Nanobody variants against translation initiation factor IF-3

The target is bacterial translation initiation factor IF-3: MDKTTRINERIRVREVRLVEADGGQGGIVPIEEALRKAQELQLDLVEVAPTAKPPVCRIMDFGKFLYQQKKKAHESKKKQKIIHVKEVKFRPNIDEHDYDFKLKNAIRFLGEGDKVKATVQFRGREMARQDLGHKLLKRFEADLGEHGVLESSPEMAGNRMHVIFGPPRHSGGAKKASSDSGAGESQG

The starting binder is a nanobody, numbered sequentially along its chain: EVQLVESGGGLVQPGGSLTLSCAASGKNINLNIVAWYRQAPGKKRELVAGIFGFDLILYADSVKGRFTISRDNAKNSVYLQMNSLRAEDTAVYYCAVAEPYSPNPAHWGQGTLVTVSS

The predicted pose of the binder on its target:
């Protein structure tokens, strides 16, 4: 577990951006002023965003907040659905038998509600032929058809090119018009 | 084990827009603190936007009004809509996740490069 939330005197910075008890913006104030304000209201000063510059602190009843968070976590567990990302790896020169097998698996994973990360791995001289990776992933997208929806553009990371596909969101929806001018409307 | 995969980065002209997405796996993140950070060359990593505990959404001053963070709990995903991009927005953008009562990030993505250039 990471460090626990710092409250009150455990907050060791000179200045904070203060969020008042009512949610109002108190601006950037010295830590001593923020602590004084919390004490006057008989509440806690809570460091809610330690990585902000300056850190953001909020005046609140921290005990009440923790109680509410535990309650939300309990309710969330009752409704929990975990979405997995399954990886399907290709070589640029994959044969048809292996390709069909991986396509079949990807369709199954998408049908089960999971996302698919399709990765083309290049080796050595193959790095000169990234066009083959793009062609393969375009083919894969086309062959997935209605079973998968592209959720990312192709992205190189080292010697790997990948895209993410998700399960279909809309049955019978209109096709989205693509526009490079920025005037077009994006539709799911 | 939580894995975070960012996407959506690329080259864009000043004034343009991009949507970054972050797909989480291995753990449901719907109650977690989620945030986007960025790191420009030679600079320290900085918070760009975050959905923190206590229903608090924060943006760096440099991006307020231009960037919007959101999440889709059904897809276990986090997004950053970036509008009116400027040259100074050029950086590697990282998705990060933390526990609600331990707000320092515990899990990071690999990052996605955003380049804003004419």
């Amino acid at each position: 577990m990471d460090k626990t939330t710092r409250i009150n005197e455990r907050i060791r910075v000179r200045e904070v951006r203060l969020v008042e008890a009512d949610g109002g913006q108190g601006g950037i104030v010295p830590i001593e002023e923020a602590l004084r304000k919390a004490q006057e209201l008989q509440l806690d000063l809570v460091e809610v965003a330690p990585t902000a510059k300056p850190p953001v602190c909020r005046i609140m009843d921290f005990g009440k907040f923790l109680y509410q968070q535990k309650k939300k976590a309990h309710e969330s567990k009752k409704k929990q659905k975990i979405i997995h990302v399954k990886e399907v790896k290709f070589r640029p020169n994959i044969d048809e038998h292996d390709y069909d097998f991986k396509l079949k698996n990807a369709i199954r994973f998408l049908g089960e509600g999971d996302k698919v990360k399709a990765t083309v791995q290049f080796r050595g001289r193959e790095m000169a032929r990234q066009d083959l990776g793009h062609k393969l992933l375009k083919r894969f997208e086309a062959d997935l058809g209605e079973h998968g929806v592209l959720e990312s553009s192709p992205e190189m990371a080292g010697n790997r090119m990948h895209v993410i596909f998700g399960p279909p969101r809309h049955s019978g929806g209109a096709k989205k018009a693509s526009s490079d001018s920025g005037a077009g409307e994006s539709q799911g | 084990e939580v894995q975070l995969v960012e996407s959506g980065g690329g080259l864009v002209q000043p004034g343009g827009s991009l949507t970054l997405s972050c797909a989480a796996s291995g753990k449901n993140i719907n109650l977690n603190i989620v945030a986007w950070y960025r790191q420009a060359p030679g600079k320290k990593r900085e918070l760009v936007a975050g959905i923190f505990g206590f229903d608090l959404i924060l943006y760096a001053d440099s991006v307020k009004g231009r960037f919007t963070i959101s999440r889709d709990n059904a897809k276990n995903s986090v997004y950053l809509q970036m509008n009116s991009l400027r040259a100074e927005d050029t950086a590697v953008y990282y998705c990060a996740v933390a526990e609600p009562y331990s707000p320092n990030p515990a899990h990071w993505g690999q990052g996605t490069l955003v380049t804003v250039s004419s």

All structures and binding effects described here are computed predictions, not measurements.

What happens when the binder's CDR3 loop takes Glu99Leu and Pro105Tyr together? Predicted binding is reduced, and the starting design remains the incumbent. Glu99 has no steady partner and Pro105 only grazes the target's Thr51. The candidate cannot be placed reliably on the target, and the contacts do not reveal which replacement is responsible.

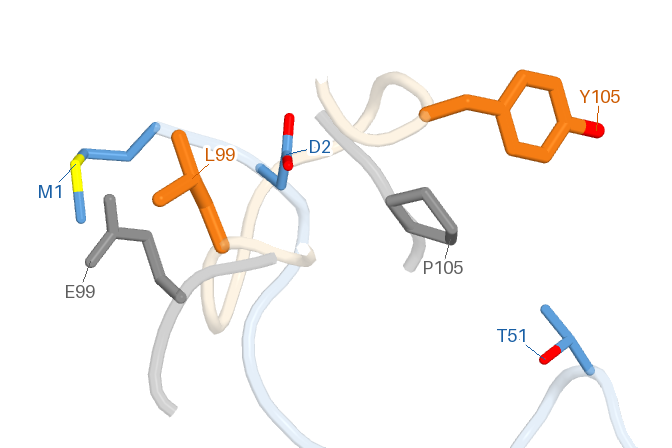
Glu99Leu and Pro105Tyr are overlaid on the incumbent's pose, with old side chains gray, new ones orange and the target's Met1, Asp2 and Thr51 blue. Throughout, dashed lines are the polar contacts of just the one model drawn; only those that persist from model to model count as bonds in the text.

How does Leu58Val in CDR2 fare? It is predicted to strengthen binding, and this candidate becomes the incumbent. Both side chains rest against the target's Val56. Elsewhere, binder Phe52 gains contact with target Val48, while binder Leu31 loses target Ser76. The shorter valine may let CDR2 settle more snugly against this hydrophobic strand surface.

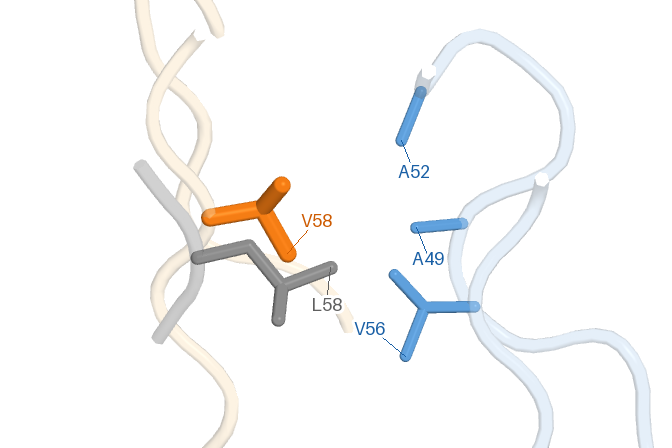
Leu58Val is shown beside the target's Ala49, Ala52 and Val56.

What does Pro100Ser in CDR3 do? Predicted binding is essentially unchanged, so the incumbent stays. Proline lies against Gln69 in a target helix, whereas serine finds no lasting partner. The binder's framework Val5 picks up target Ile164, which may offset the missing contact.

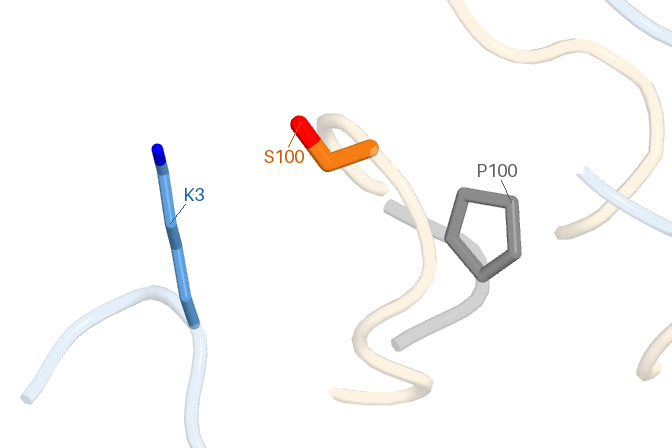
Pro100Ser is shown with the target's Lys3, the old binder overlaid on the new pose.

What follows from pairing Leu56Arg in CDR2 with Ser102Tyr in CDR3? The result is a large predicted loss, and neither is kept. Leu56 sits against the target's Val19 and Val48, while Ser102 only brushes target Asp2, Thr4 and Thr5. No dependable complex emerges. A charge among the valines is a plausible cause, though the tyrosine may contribute.

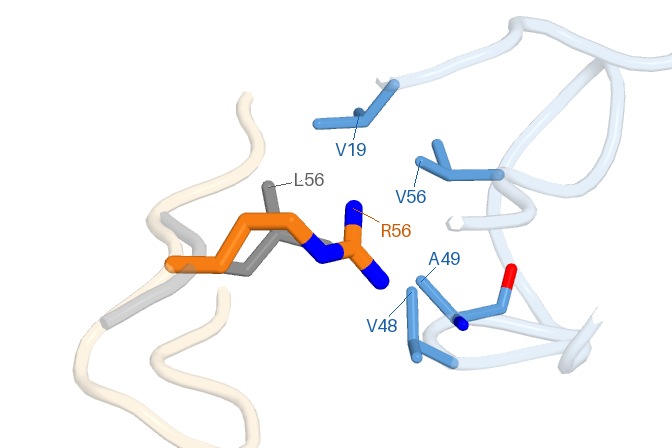
Leu56Arg is overlaid on the incumbent's pose near the target's Val19, Val48, Ala49 and Val56.

How does Tyr101Asn in CDR3 compare with the incumbent? It is expected to be a much weaker binder and is set aside. Tyr101 hydrogen-bonds through its backbone to target Thr5 and leans on target Leu66. With asparagine, the binder's placement becomes uncertain, perhaps because a small amide cannot cover leucine as an aromatic ring does.

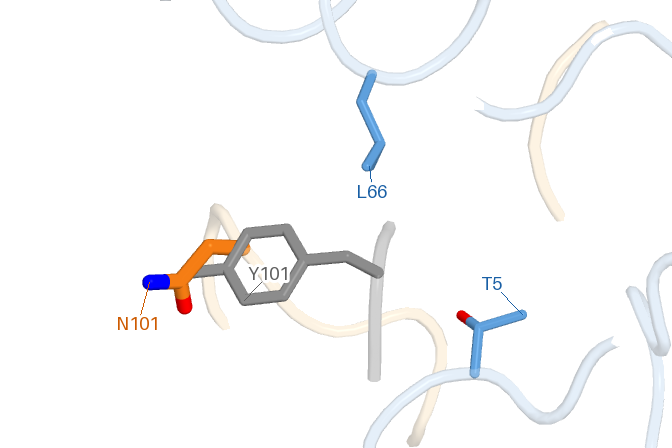
Tyr101Asn appears on the incumbent's pose with the target's Thr5 and Leu66.

What if Asp55Arg in CDR2 accompanies Pro100Lys in CDR3? Predicted binding is greatly reduced, and the incumbent stands. Asp55 has no consistent target contact, and Pro100 meets target Gln69. Both replacements introduce long, positively charged side chains, but the candidate has no trustworthy pose, and this pair alone cannot separate their effects.

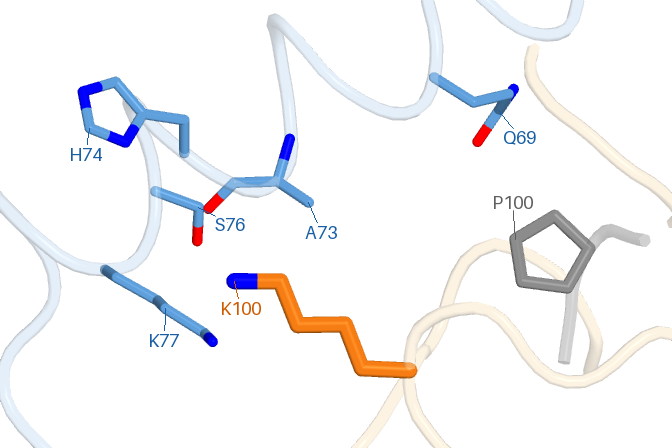
Pro100Lys is laid onto the incumbent's pose near the target's Gln69, Ala73, His74, Ser76 and Lys77.

How do Phe54Trp in CDR2 and Pro100Ala in CDR3 perform together? They are predicted to weaken binding sharply and are dropped. In the incumbent, Phe54 contacts target Lys72 and Pro100 contacts target Gln69; the candidate's contacts cannot be assigned. Since serine is tolerated at position 100, suspicion falls on the bulkier tryptophan, although it is not tested alone.

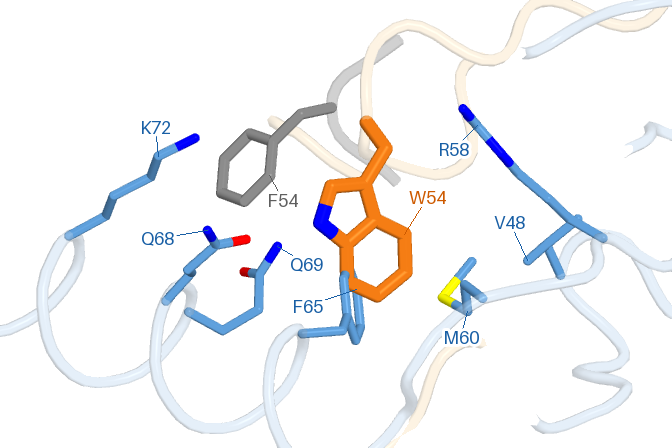
Phe54Trp is drawn on the incumbent's pose among target residues including Arg58, Met60, Phe65 and Lys72.

What is the effect of Asp55Pro in CDR2? It brings a large predicted loss and is not retained. Contacts do not explain this, as Asp55 lacks a steady partner and the candidate has no reliable placement. Proline restricts the backbone and removes its amide hydrogen, so it may distort the loop.

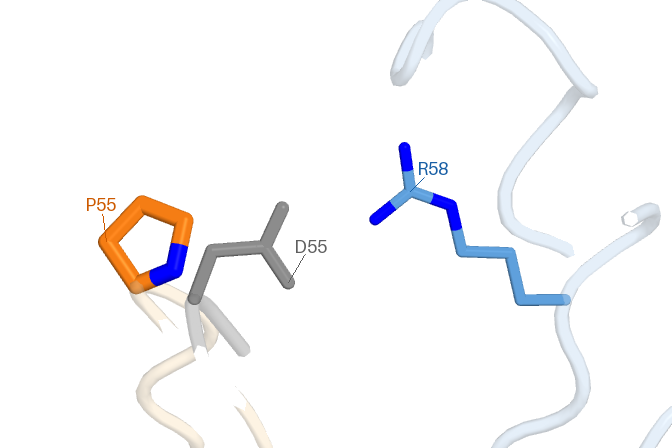
Asp55Pro is overlaid on the incumbent's pose beside the target's Arg58.

What does Pro100Lys do by itself? Predicted binding falls steeply, leaving the incumbent in place. The modelled complex is again uncertain, so lysine alone could account for the result of its pairing with Asp55Arg. Serine gives up the contact with target Gln69 at little cost, which points to lysine's length or charge beside a lysine-rich target helix.

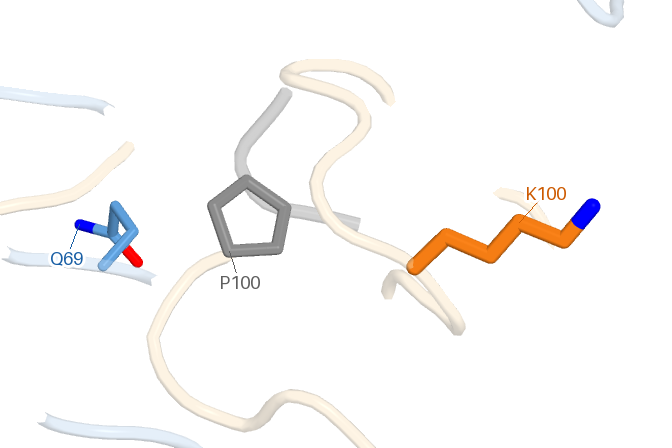
Pro100Lys appears on the incumbent's pose next to the target's Gln69.

What comes of combining Phe52Tyr and Phe54Val in CDR2? Predicted binding is greatly improved, and both enter the incumbent. Tyr52 keeps phenylalanine's contacts with target Val48 and Ala49. Val54 gives up target Lys72 without finding another steady partner, and the binder's framework Ser7 gains a hydrogen bond to target His162. Less bulk at position 54 may ease the fit, or the new hydroxyl may help, but neither replacement is isolated.

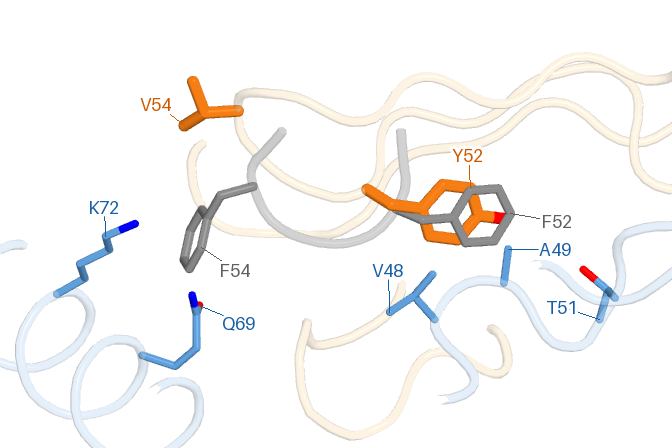
Phe52Tyr and Phe54Val are shown with the target's Val48, Ala49, Thr51, Gln69 and Lys72.

Where do Val54Leu in CDR2 and Ala106Ser in CDR3 lead? They give a predicted gain and are carried forward together. Unlike valine, Leu54 reaches the target's Arg58, Met60 and Phe65, while position 106 has no steady contact before or after. Binder Leu56 and Lys75 gain contacts with target Val19 and Glu151, respectively, and a salt bridge from binder Asp55 to target Arg58 is lost. Leucine's fit in a largely nonpolar patch is the likelier explanation, though serine may contribute.

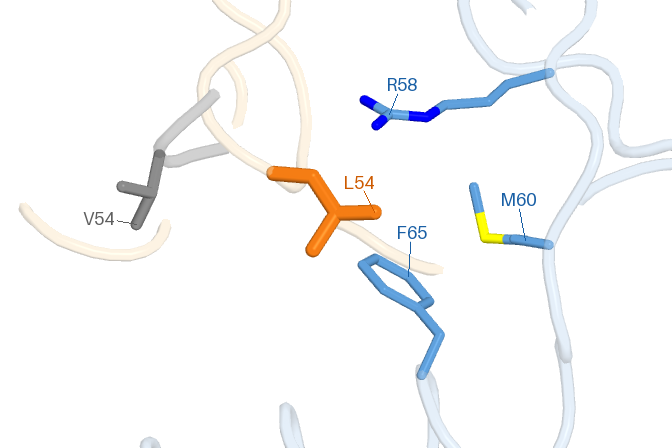
Val54Leu is shown against the target's Arg58, Met60 and Phe65.

How does the binder respond to Asn28Phe in CDR1? This candidate is expected to be a far weaker binder and is discarded. Asn28 rests on target Gln80, whereas phenylalanine meets target Lys77. Binder Tyr101 gains contacts with target Leu66, Gln69 and Lys70. However, binder Ser7 and Ser25 lose their hydrogen bonds to target His162 and the Val85 backbone, and binder Leu31 leaves target Lys72. The ring seems to shift the whole binder.

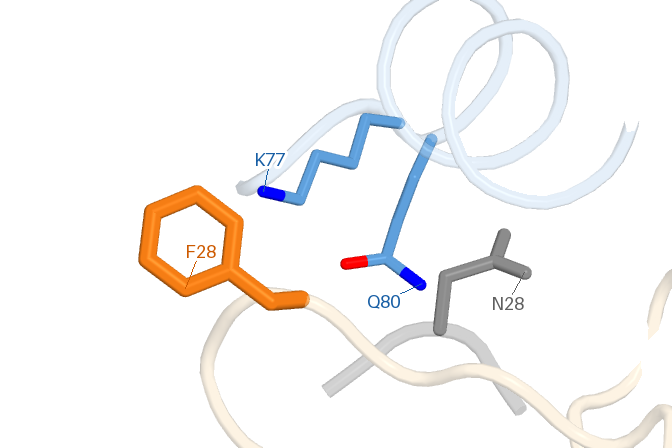
Asn28Phe is shown with the target's Lys77 and Gln80, the old binder overlaid on the new pose.

And what of Asn28Thr at the same position? Predicted binding is strongly reduced, so Asn28 stays. The model cannot settle on a pose, leaving the contact with target Gln80 in doubt. Because both a small polar residue and a large aromatic one fare poorly, asparagine's particular shape or backbone preferences may matter more than size.

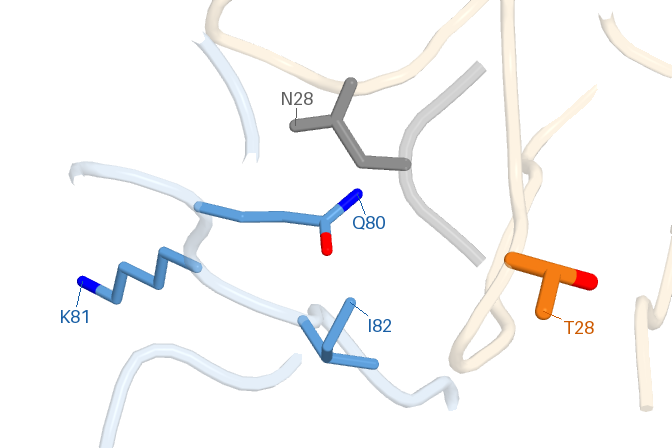
Asn28Thr is laid onto the incumbent's pose near the target's Gln80, Lys81 and Ile82.

What results from Tyr52Arg with Leu56Phe in CDR2? The pair is predicted to weaken binding greatly and is not adopted. Tyr52 covers target Val48 and Ala49, and Leu56 touches target Val19, but the candidate has no credible docked arrangement. Added charge, added bulk or both may disrupt this hydrophobic fit.

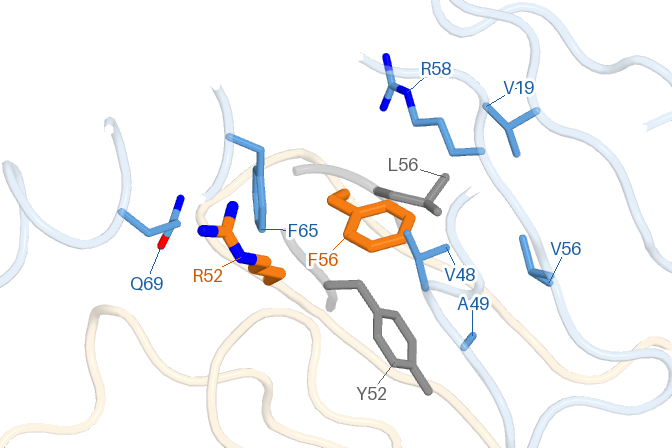
Tyr52Arg and Leu56Phe appear on the incumbent's pose among target residues including Val19, Val48, Ala49 and Arg58.

How do Lys27Ser in CDR1 and Pro105Leu in CDR3 fare? There is a large predicted loss, and the incumbent holds. Lys27 only skims target Ile82 and Ile83, Pro105 has no steady partner, and the candidate's pose is unresolved, so contacts explain little. Both candidates that replace Pro105 do poorly, hinting at a role in loop shape, but each carries a second replacement.

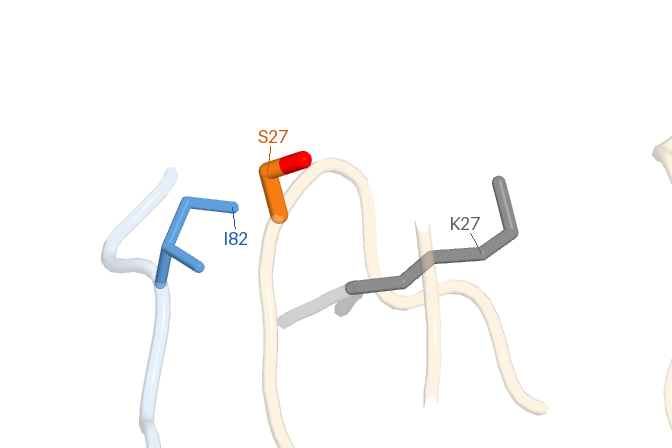
Lys27Ser is overlaid on the incumbent's pose beside the target's Ile82.

The best design overall carries Phe52Tyr, Phe54Leu, Leu58Val and Ala106Ser, and is expected to be a much stronger binder than the start: EVQLVESGGGLVQPGGSLTLSCAASGKNINLNIVAWYRQAPGKKRELVAGIYGLDLIVYADSVKGRFTISRDNAKNSVYLQMNSLRAEDTAVYYCAVAEPYSPNPSHWGQGTLVTVSS

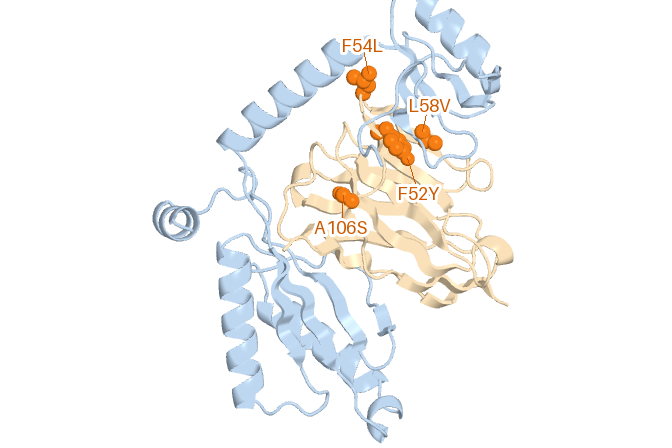
The final complex shows the target in pale blue and the binder in pale orange, with side chains that differ from the start as orange spheres.

Against this target, the predictions favor a closely fitted, largely hydrophobic CDR2. That means tyrosine at binder position 52 over target Val48 and Ala49, leucine at 54 against target Arg58, Met60 and Phe65, leucine at 56 on target Val19, and a compact valine at 58 on target Val56.

In the other loops, they favor keeping Asn28 beside target Gln80, the aromatic Tyr101 with its backbone bonded to target Thr5, and Pro100 against the target helix, although serine is tolerated there. The modelled framework adds polar contacts, none tested by replacement. These include hydrogen bonds from binder Ser7, Tyr37 and Ser77 to target His162, Thr51 and Lys115, respectively, and a salt bridge from binder Asp61 to target Arg17.

The predictions argue against phenylalanine or threonine at binder position 28, proline at 55, lysine at 100 and asparagine at 101. Arginine at 52 or 56, tryptophan at 54 and replacement of Pro105 also look unfavorable, with less certainty because each appears only alongside another change.